Researcher: The target is a Gcp-like domain-containing protein from Pelagibacter: MTNLVIDAASDKIFFSIIKDSKSYTTEHSNSRENFDKLVKLLNKFLSEKDTNINQIKKIYINRGPGKFSSLRTSISIAKALSLANRIELVGFTSMDIKNINDYKKLIELDNEDKLTKDLINPVYSS

The starting nanobody, numbered sequentially along its chain, is: EVQLLESGGGEVQPGGSLRLSCAASGFSVSISILSWYRQAPGKQREWVSEIVDPSFIFYAESVKGRFTISRDNAKNTLYLQMSSLRAEDTAVYYCAKLSITPGLHETMHWGQGTLVTVKP

Here is the predicted structure of the unmutated complex.
Amino acid sequence: MTNLVIDAASDKIFFSIIKDSKSYTTEHSNSRENFDKLVKLLNKFLSEKDTNINQIKKIYINRGPGKFSSLRTSISIAKALSLANRIELVGFTSMDIKNINDYKKLIELDNEDKLTKDLINPVYSS
Amino acid sequence: EVQLLESGGGEVQPGGSLRLSCAASGFSVSISILSWYRQAPGKQREWVSEIVDPSFIFYAESVKGRFTISRDNAKNTLYLQMSSLRAEDTAVYYCAKLSITPGLHETMHWGQGTLVTVKP
Repeated sequence: MTNLVIDAASDKIFFSIIKDSKSYTTEHSNSRENFDKLVKLLNKFLSEKDTNINQIKKIYINRGPGKFSSLRTSISIAKALSLANRIELVGFTSMDIKNINDYKKLIELDNEDKLTKDLINPVYSS
Repeated sequence: EVQLLESGGGEVQPGGSLRLSCAASGFSVSISILSWYRQAPGKQREWVSEIVDPSFIFYAESVKGRFTISRDNAKNTLYLQMSSLRAEDTAVYYCAKLSITPGLHETMHWGQGTLVTVKP
């Protein structure tokens, strides 16, 4: 029904809702302040799109490549949301999509079992 | 309720080792997002390490290769094994649990901290 995308692998933070084969995407600058309030920003986005967290079927999280701090924070928050709300968490990478406007393709790739399953290390991690 | 109790701090010589423990109650460490932070005198609290699940273990660059985060599910305890300690590692170390409520409220639960002093 409705799916959520969290993508902080690039120089921006993107949230997207995929609903009825259409995506609604917002962006925020990649700053410490925005990462400190990432959950608040997400909650505002969902509210603005008249979407409750309990309507979300799956969360798609970009696992990289990307900056270490961005990936750590976004992955941790996505996992916490998944645990708190019993939402399936599905990983993708920037290699699975070529353009941020293509988030709706994640559903097709997921259904076709074509999403990257490998663990992607951040640029600055171990 | 959620409680975190750190132990294992103390004085150590440069190059020495310590293992910090964080005993958890009110939740299971096996299904939790857990981290270590530290705060040196006069400085802001800084992130040290985090374990999300066996696939996602993160370290601050300043401690990578010297510190190891782990958990013991049977004892419901989080650990930080510290080795090759340096004077700049002197700080109060805190364990922390990240929680998000179903209403999308982020909460960080903190222990009271344990002091690690690396002699100059």

Modeller: All structures and effects on binding here are computed rather than measured.

Researcher: What does T to I at position 101, in the binder's CDR3, do?

Modeller: It scores far below the starting design, which remains the parent, meaning the best design so far. T101 only grazes target A84 and N85. Isoleucine replaces its hydroxyl with hydrocarbon bulk, but the variant has no reliable placement on the target, and such light contacts don't explain so large a drop.

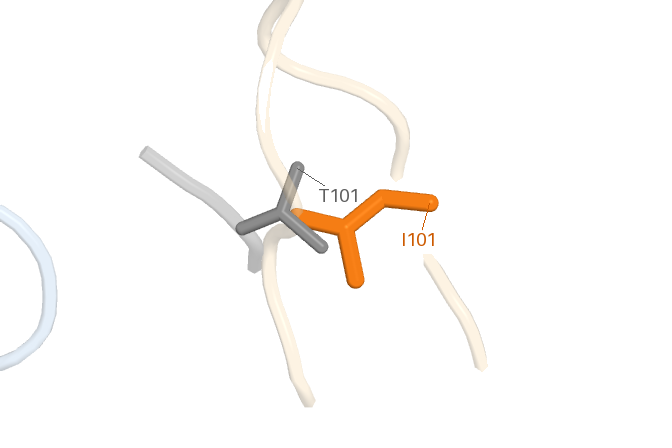
T to I at position 101 has no target residue near enough to draw; close-ups show old side chains in gray, new ones in orange and target residues in blue. Only one of the repeated predictions is pictured each time, with dashes for its possible hydrogen bonds; the description keeps to bonds found in a majority of the models.

Researcher: And E to Y at position 50, in CDR2?

Modeller: That is expected to reduce affinity sharply. The parent's E50 forms a salt bridge with target R72 and a hydrogen bond to target S76. Tyrosine's contacts are uncertain, but a large neutral ring cannot supply that charge pairing, which probably contributes to the loss.

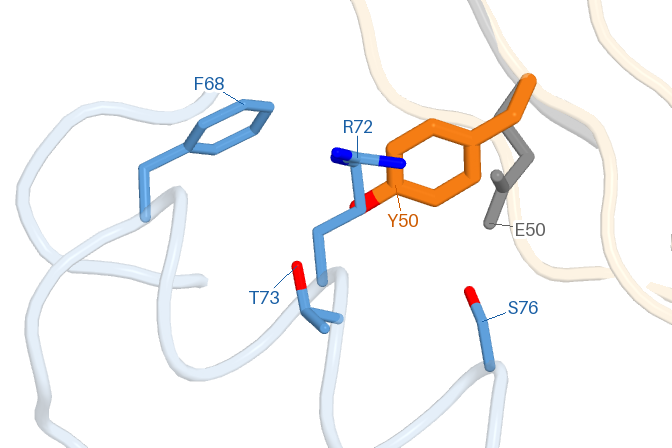
E to Y at position 50 is overlaid on the parent's pose beside target F68, R72, T73 and S76.

Researcher: What about S to V at position 55 and F to V at position 56 in CDR2, with L to T at position 98 in CDR3?

Modeller: This variant scores far below the parent. Binder S55 has no consistent partner, while F56 rests against target R63 and I75, and L98 against target S76. Shrinking those two hydrophobic side chains may cost packing, though no dependable complex emerges and the edits can't be separated.

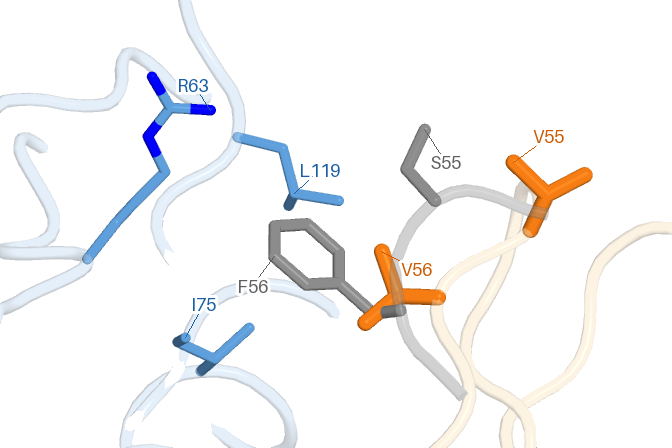
F to V at position 56 and S to V at position 55 are overlaid on the parent's pose near target R63, I75 and L119.

Researcher: How about Y to I at position 59 in CDR2, plus I to T at position 100 and L to V at position 104 in CDR3?

Modeller: Together they are expected to reduce affinity. Binder Y59 just brushes target F68, but I100 sits against target I77, A80 and L81, and L104 reaches target N43 and I53. The new arrangement is unresolved. A polar threonine and a shorter valine plausibly cover this largely hydrophobic surface less well.

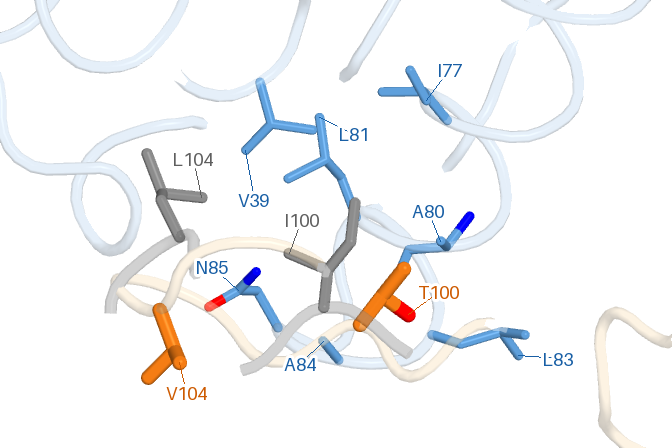
I to T at position 100 and L to V at position 104 are overlaid on the parent's pose, with target residues including I77, A80 and L81.

Researcher: Take F to Y at position 58 in CDR2, with T to H at position 101 and L to T at position 104.

Modeller: The combination scores far below the parent. Binder F58 lies against target F68 and R72, and tyrosine adds a hydroxyl to that ring. Position 101 grows, while 104 becomes shorter and more polar. Any of these could matter, and the variant can't be placed well enough to tell.

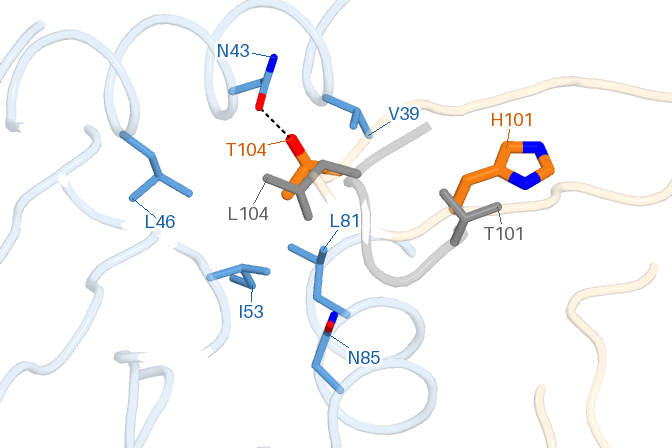
L to T at position 104 and T to H at position 101 appear with target residues including N43, I53 and N85.

Researcher: What follows from V to D at position 52 and D to Q at position 53 in CDR2, with E to I at position 106 in CDR3?

Modeller: A large reduction in affinity is expected. In the parent, V52 meets target S76 and K79, D53 skims that same lysine, and E106 leans on target V39. The edits move an acid into a packing position and remove another from CDR3. Without a trustworthy pose, the cause stays open.

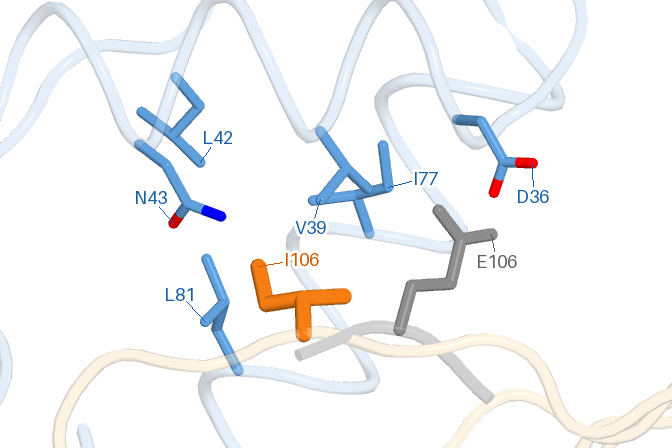
E to I at position 106 is shown among target residues including D36, V39 and N43.

Researcher: And I to Y at position 33 in CDR1, with P to T at position 102 in CDR3?

Modeller: That pair scores far below the parent. Binder I33 fits against a target helix at S76, K79 and A80, while P102 lightly touches target I53, A84 and N85. Tyrosine might crowd the helix, or losing proline might loosen the loop, but the new contacts are unknown.

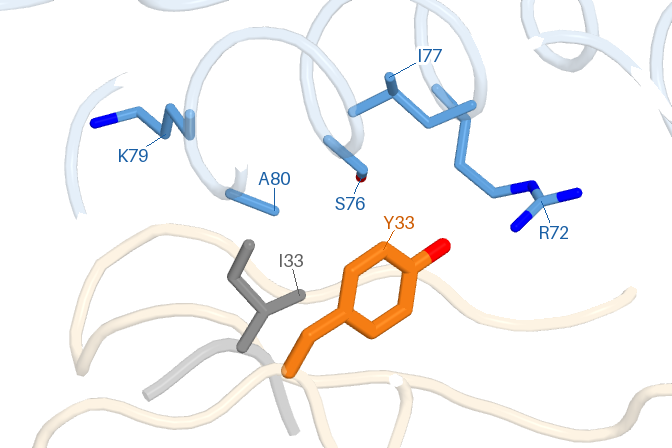
I to Y at position 33 appears beside target R72, S76, I77, K79 and A80.

Researcher: What of E to L at position 50, Y to F at position 59 and L to K at position 98?

Modeller: They are expected to reduce affinity greatly. Leucine, like tyrosine earlier, cannot keep the salt bridge to target R72. Binder position 59 also loses a hydroxyl, and 98 gains a charge where leucine meets target S76. Either charge change could hurt, though the model offers no settled pose.

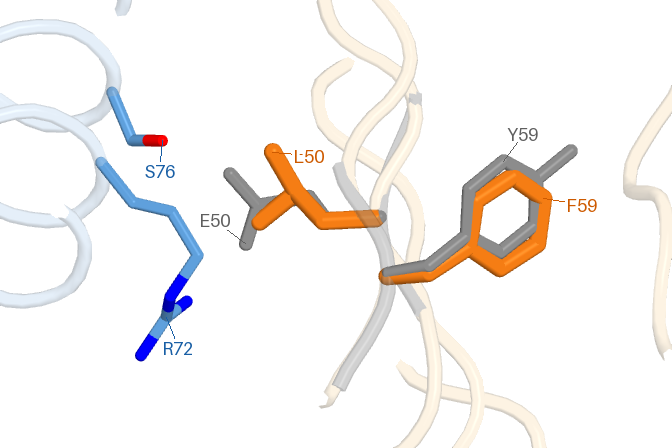
E to L at position 50 and Y to F at position 59 are overlaid on the parent's pose with target R72 and S76.

Researcher: How do F to E at position 56, P to R at position 102 and E to S at position 106 fare?

Modeller: They score far below the parent, with no clear docking arrangement. The binder gives up its ring against target R63 and I75, a loop-stiffening proline, and the glutamate beside target V39. Lost aromatic packing is one possible cause, but nothing isolates it.

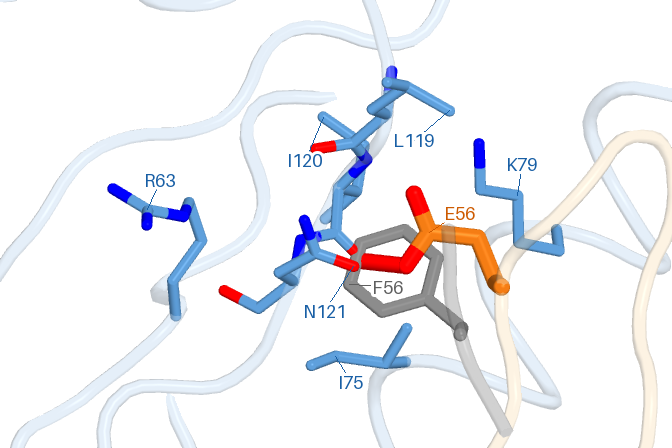
F to E at position 56 is shown with target residues including R63, I75 and I120.

Researcher: What about I to P at position 100 alone?

Modeller: It is expected to reduce affinity. The parent's isoleucine covers target I77, A80 and L81. Proline's placement is uncertain, but it has less reach and restricts the backbone. As with threonine here, I infer that a larger hydrophobic side chain suits the patch better.

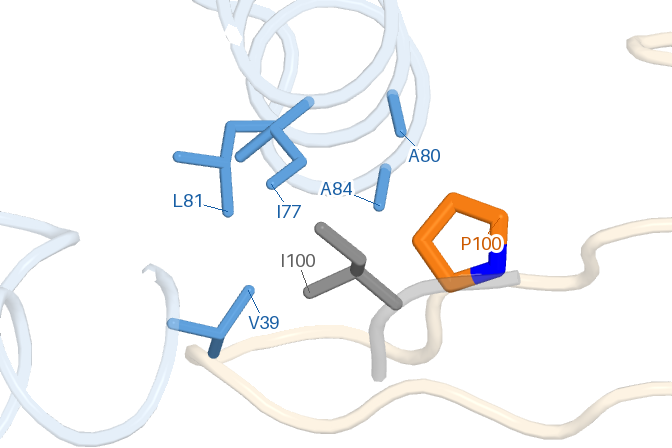
I to P at position 100 appears with target V39, I77, A80, L81 and A84.

Researcher: And S to M at position 55 with L to S at position 104?

Modeller: This variant scores below the parent. Methionine adds bulk at a binder position lacking a stable contact, while serine removes most of the side chain that meets target N43 and I53. Shortening 104 may again cost packing, although that edit is accompanied and the geometry is unreliable.

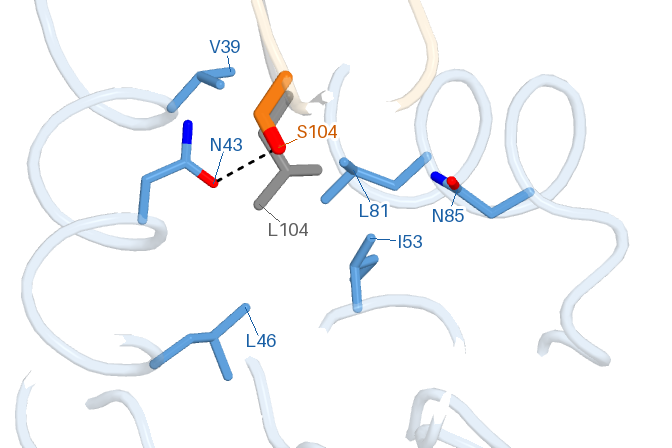
L to S at position 104 is shown among target residues including N43, L46, I53 and L81.

Researcher: Consider V to I at position 52, S to P at position 55 and L to K at position 98.

Modeller: These are expected to reduce affinity, so the starting design is still the parent. They add bulk beside target S76 and K79, constrain CDR2, and put a charge at a hydrophobic contact in CDR3. No convincing pose shows which matters.

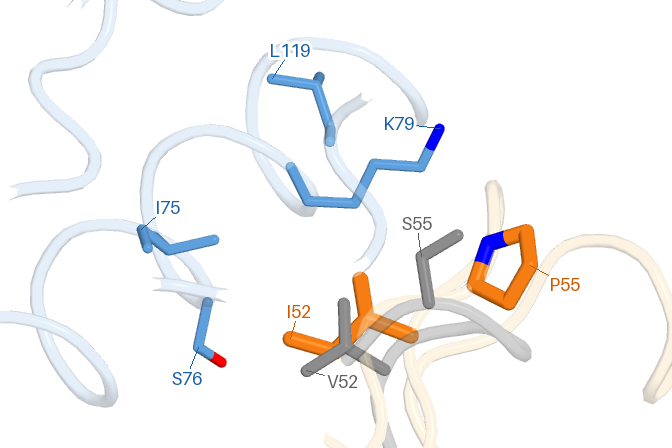
V to I at position 52 and S to P at position 55 appear with target I75, S76, K79 and L119.

Researcher: What does E to P at position 106 do alone?

Modeller: It scores above the parent and is carried forward. Where glutamate packs only against target V39, proline meets F35, D36 and V39. Removing a negative charge near the target's acidic D36 may help, as may the compact ring. Elsewhere, binder D53 gains a salt bridge to target K79 and L98 reaches target F35, while V52 loses contact with target S76.

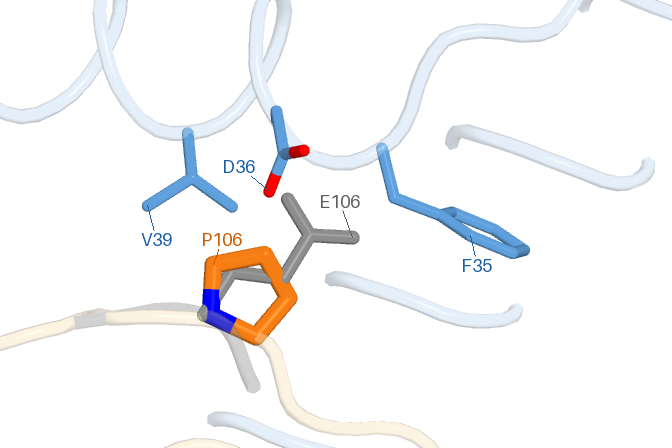
E to P at position 106 is shown beside target F35, D36 and V39.

Researcher: On that parent, what about L to Y at position 98 and L to M at position 104?

Modeller: The pair is expected to enhance affinity, and both edits join the parent. Binder Y98 keeps target F35 and trades S76 for I77 and A80. M104 keeps target N43 and I53 and adds L42, L46 and L81. An aromatic ring and a long, flexible chain seem to cover these helices more fully, though neither earns the credit alone. Binder F56 also picks up target P122.

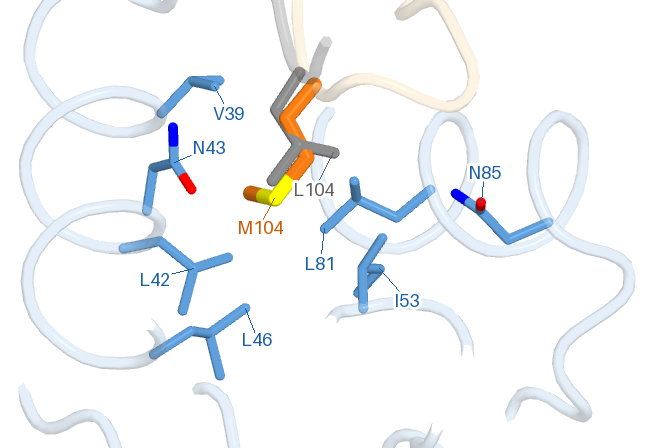
L to M at position 104 appears among target residues including L42, N43, L46, I53 and L81.

Researcher: And D to Q at position 53 by itself?

Modeller: That scores far below the parent, so aspartate stays. Binder D53 now packs against target K79 and forms a salt bridge with it. Glutamine is longer and neutral. Its contacts can't be assigned, but the lost charge pairing is the likely explanation.

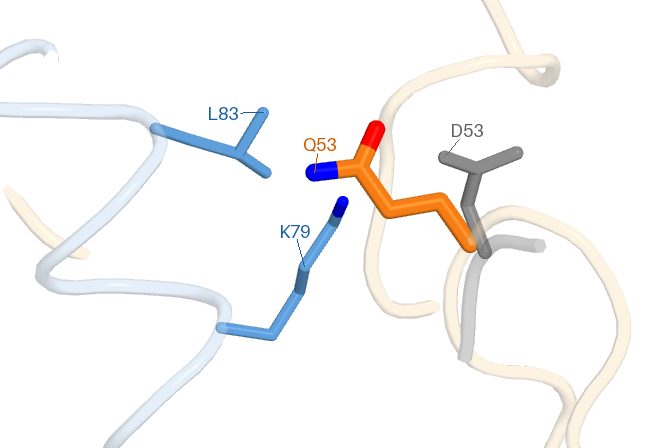
D to Q at position 53 is overlaid on the parent's pose with target K79 and L83.

Researcher: How about S to G at position 30 in CDR1, Y to F at position 98 and P to S at position 106?

Modeller: This variant scores above the parent, and all three edits are kept. Binder position 30 has no lasting target contact either way. F98 sheds the hydroxyl, retains target F35, I77 and A80, and adds S76. S106 hydrogen-bonds to target D36, which proline only rests against. Binder V52 regains target S76, while M104 loses target L46. The less polar ring or the new hydrogen bond could help, but their effects aren't separated.

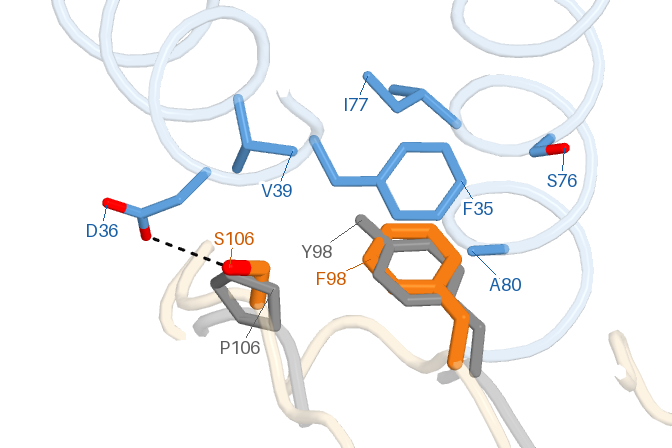
Y to F at position 98 and P to S at position 106 appear with target F35, D36, V39, S76, I77 and A80.

Researcher: Which design is best overall?

Modeller: That latest variant, which scores far above the start and has a confidently predicted interface. It differs from the start by carrying G30, F98, M104 and S106: EVQLLESGGGEVQPGGSLRLSCAASGFSVGISILSWYRQAPGKQREWVSEIVDPSFIFYAESVKGRFTISRDNAKNTLYLQMSSLRAEDTAVYYCAKFSITPGMHSTMHWGQGTLVTVKP

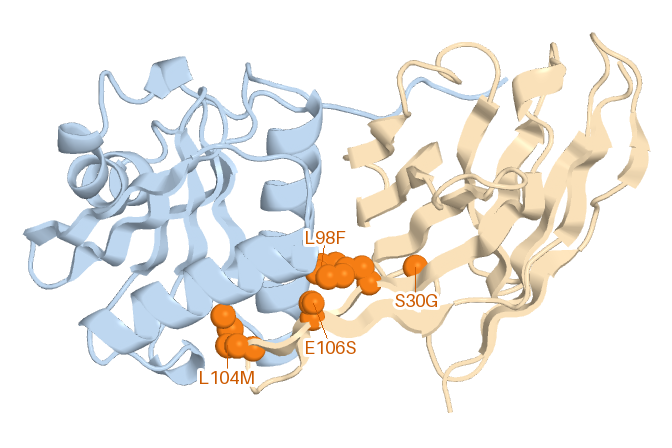
The whole final complex shows the target in pale blue and the binder in pale orange, with side chains that differ from the start as orange spheres.

Researcher: What does this target want from a binder?

Modeller: The predictions favor hydrophobic CDR3 side chains across the target's helices: an aromatic ring at 98 against target F35, I77 and A80, isoleucine at 100 against target V39, I77, A80 and L81, and methionine at 104 against target L42, N43, I53 and L81. They also favor acids at binder positions 50 and 53, paired with target R72 and K79 respectively, and a small neutral residue at 106 beside target D36.

Around these, the modelled binder keeps compact aliphatic I33 and V52 against target S76 and K79. Framework W47 joins F58 against target F68 and R72, F56 covers target R63, I75 and I120, and S55 makes a backbone hydrogen bond to target N121.

The predictions argue against neutralizing either acid, proline at 100 and isoleucine at 101. Shrinking 56 or 104, enlarging 33 and placing lysine at 98 also look unfavorable, though that evidence comes only from combined edits.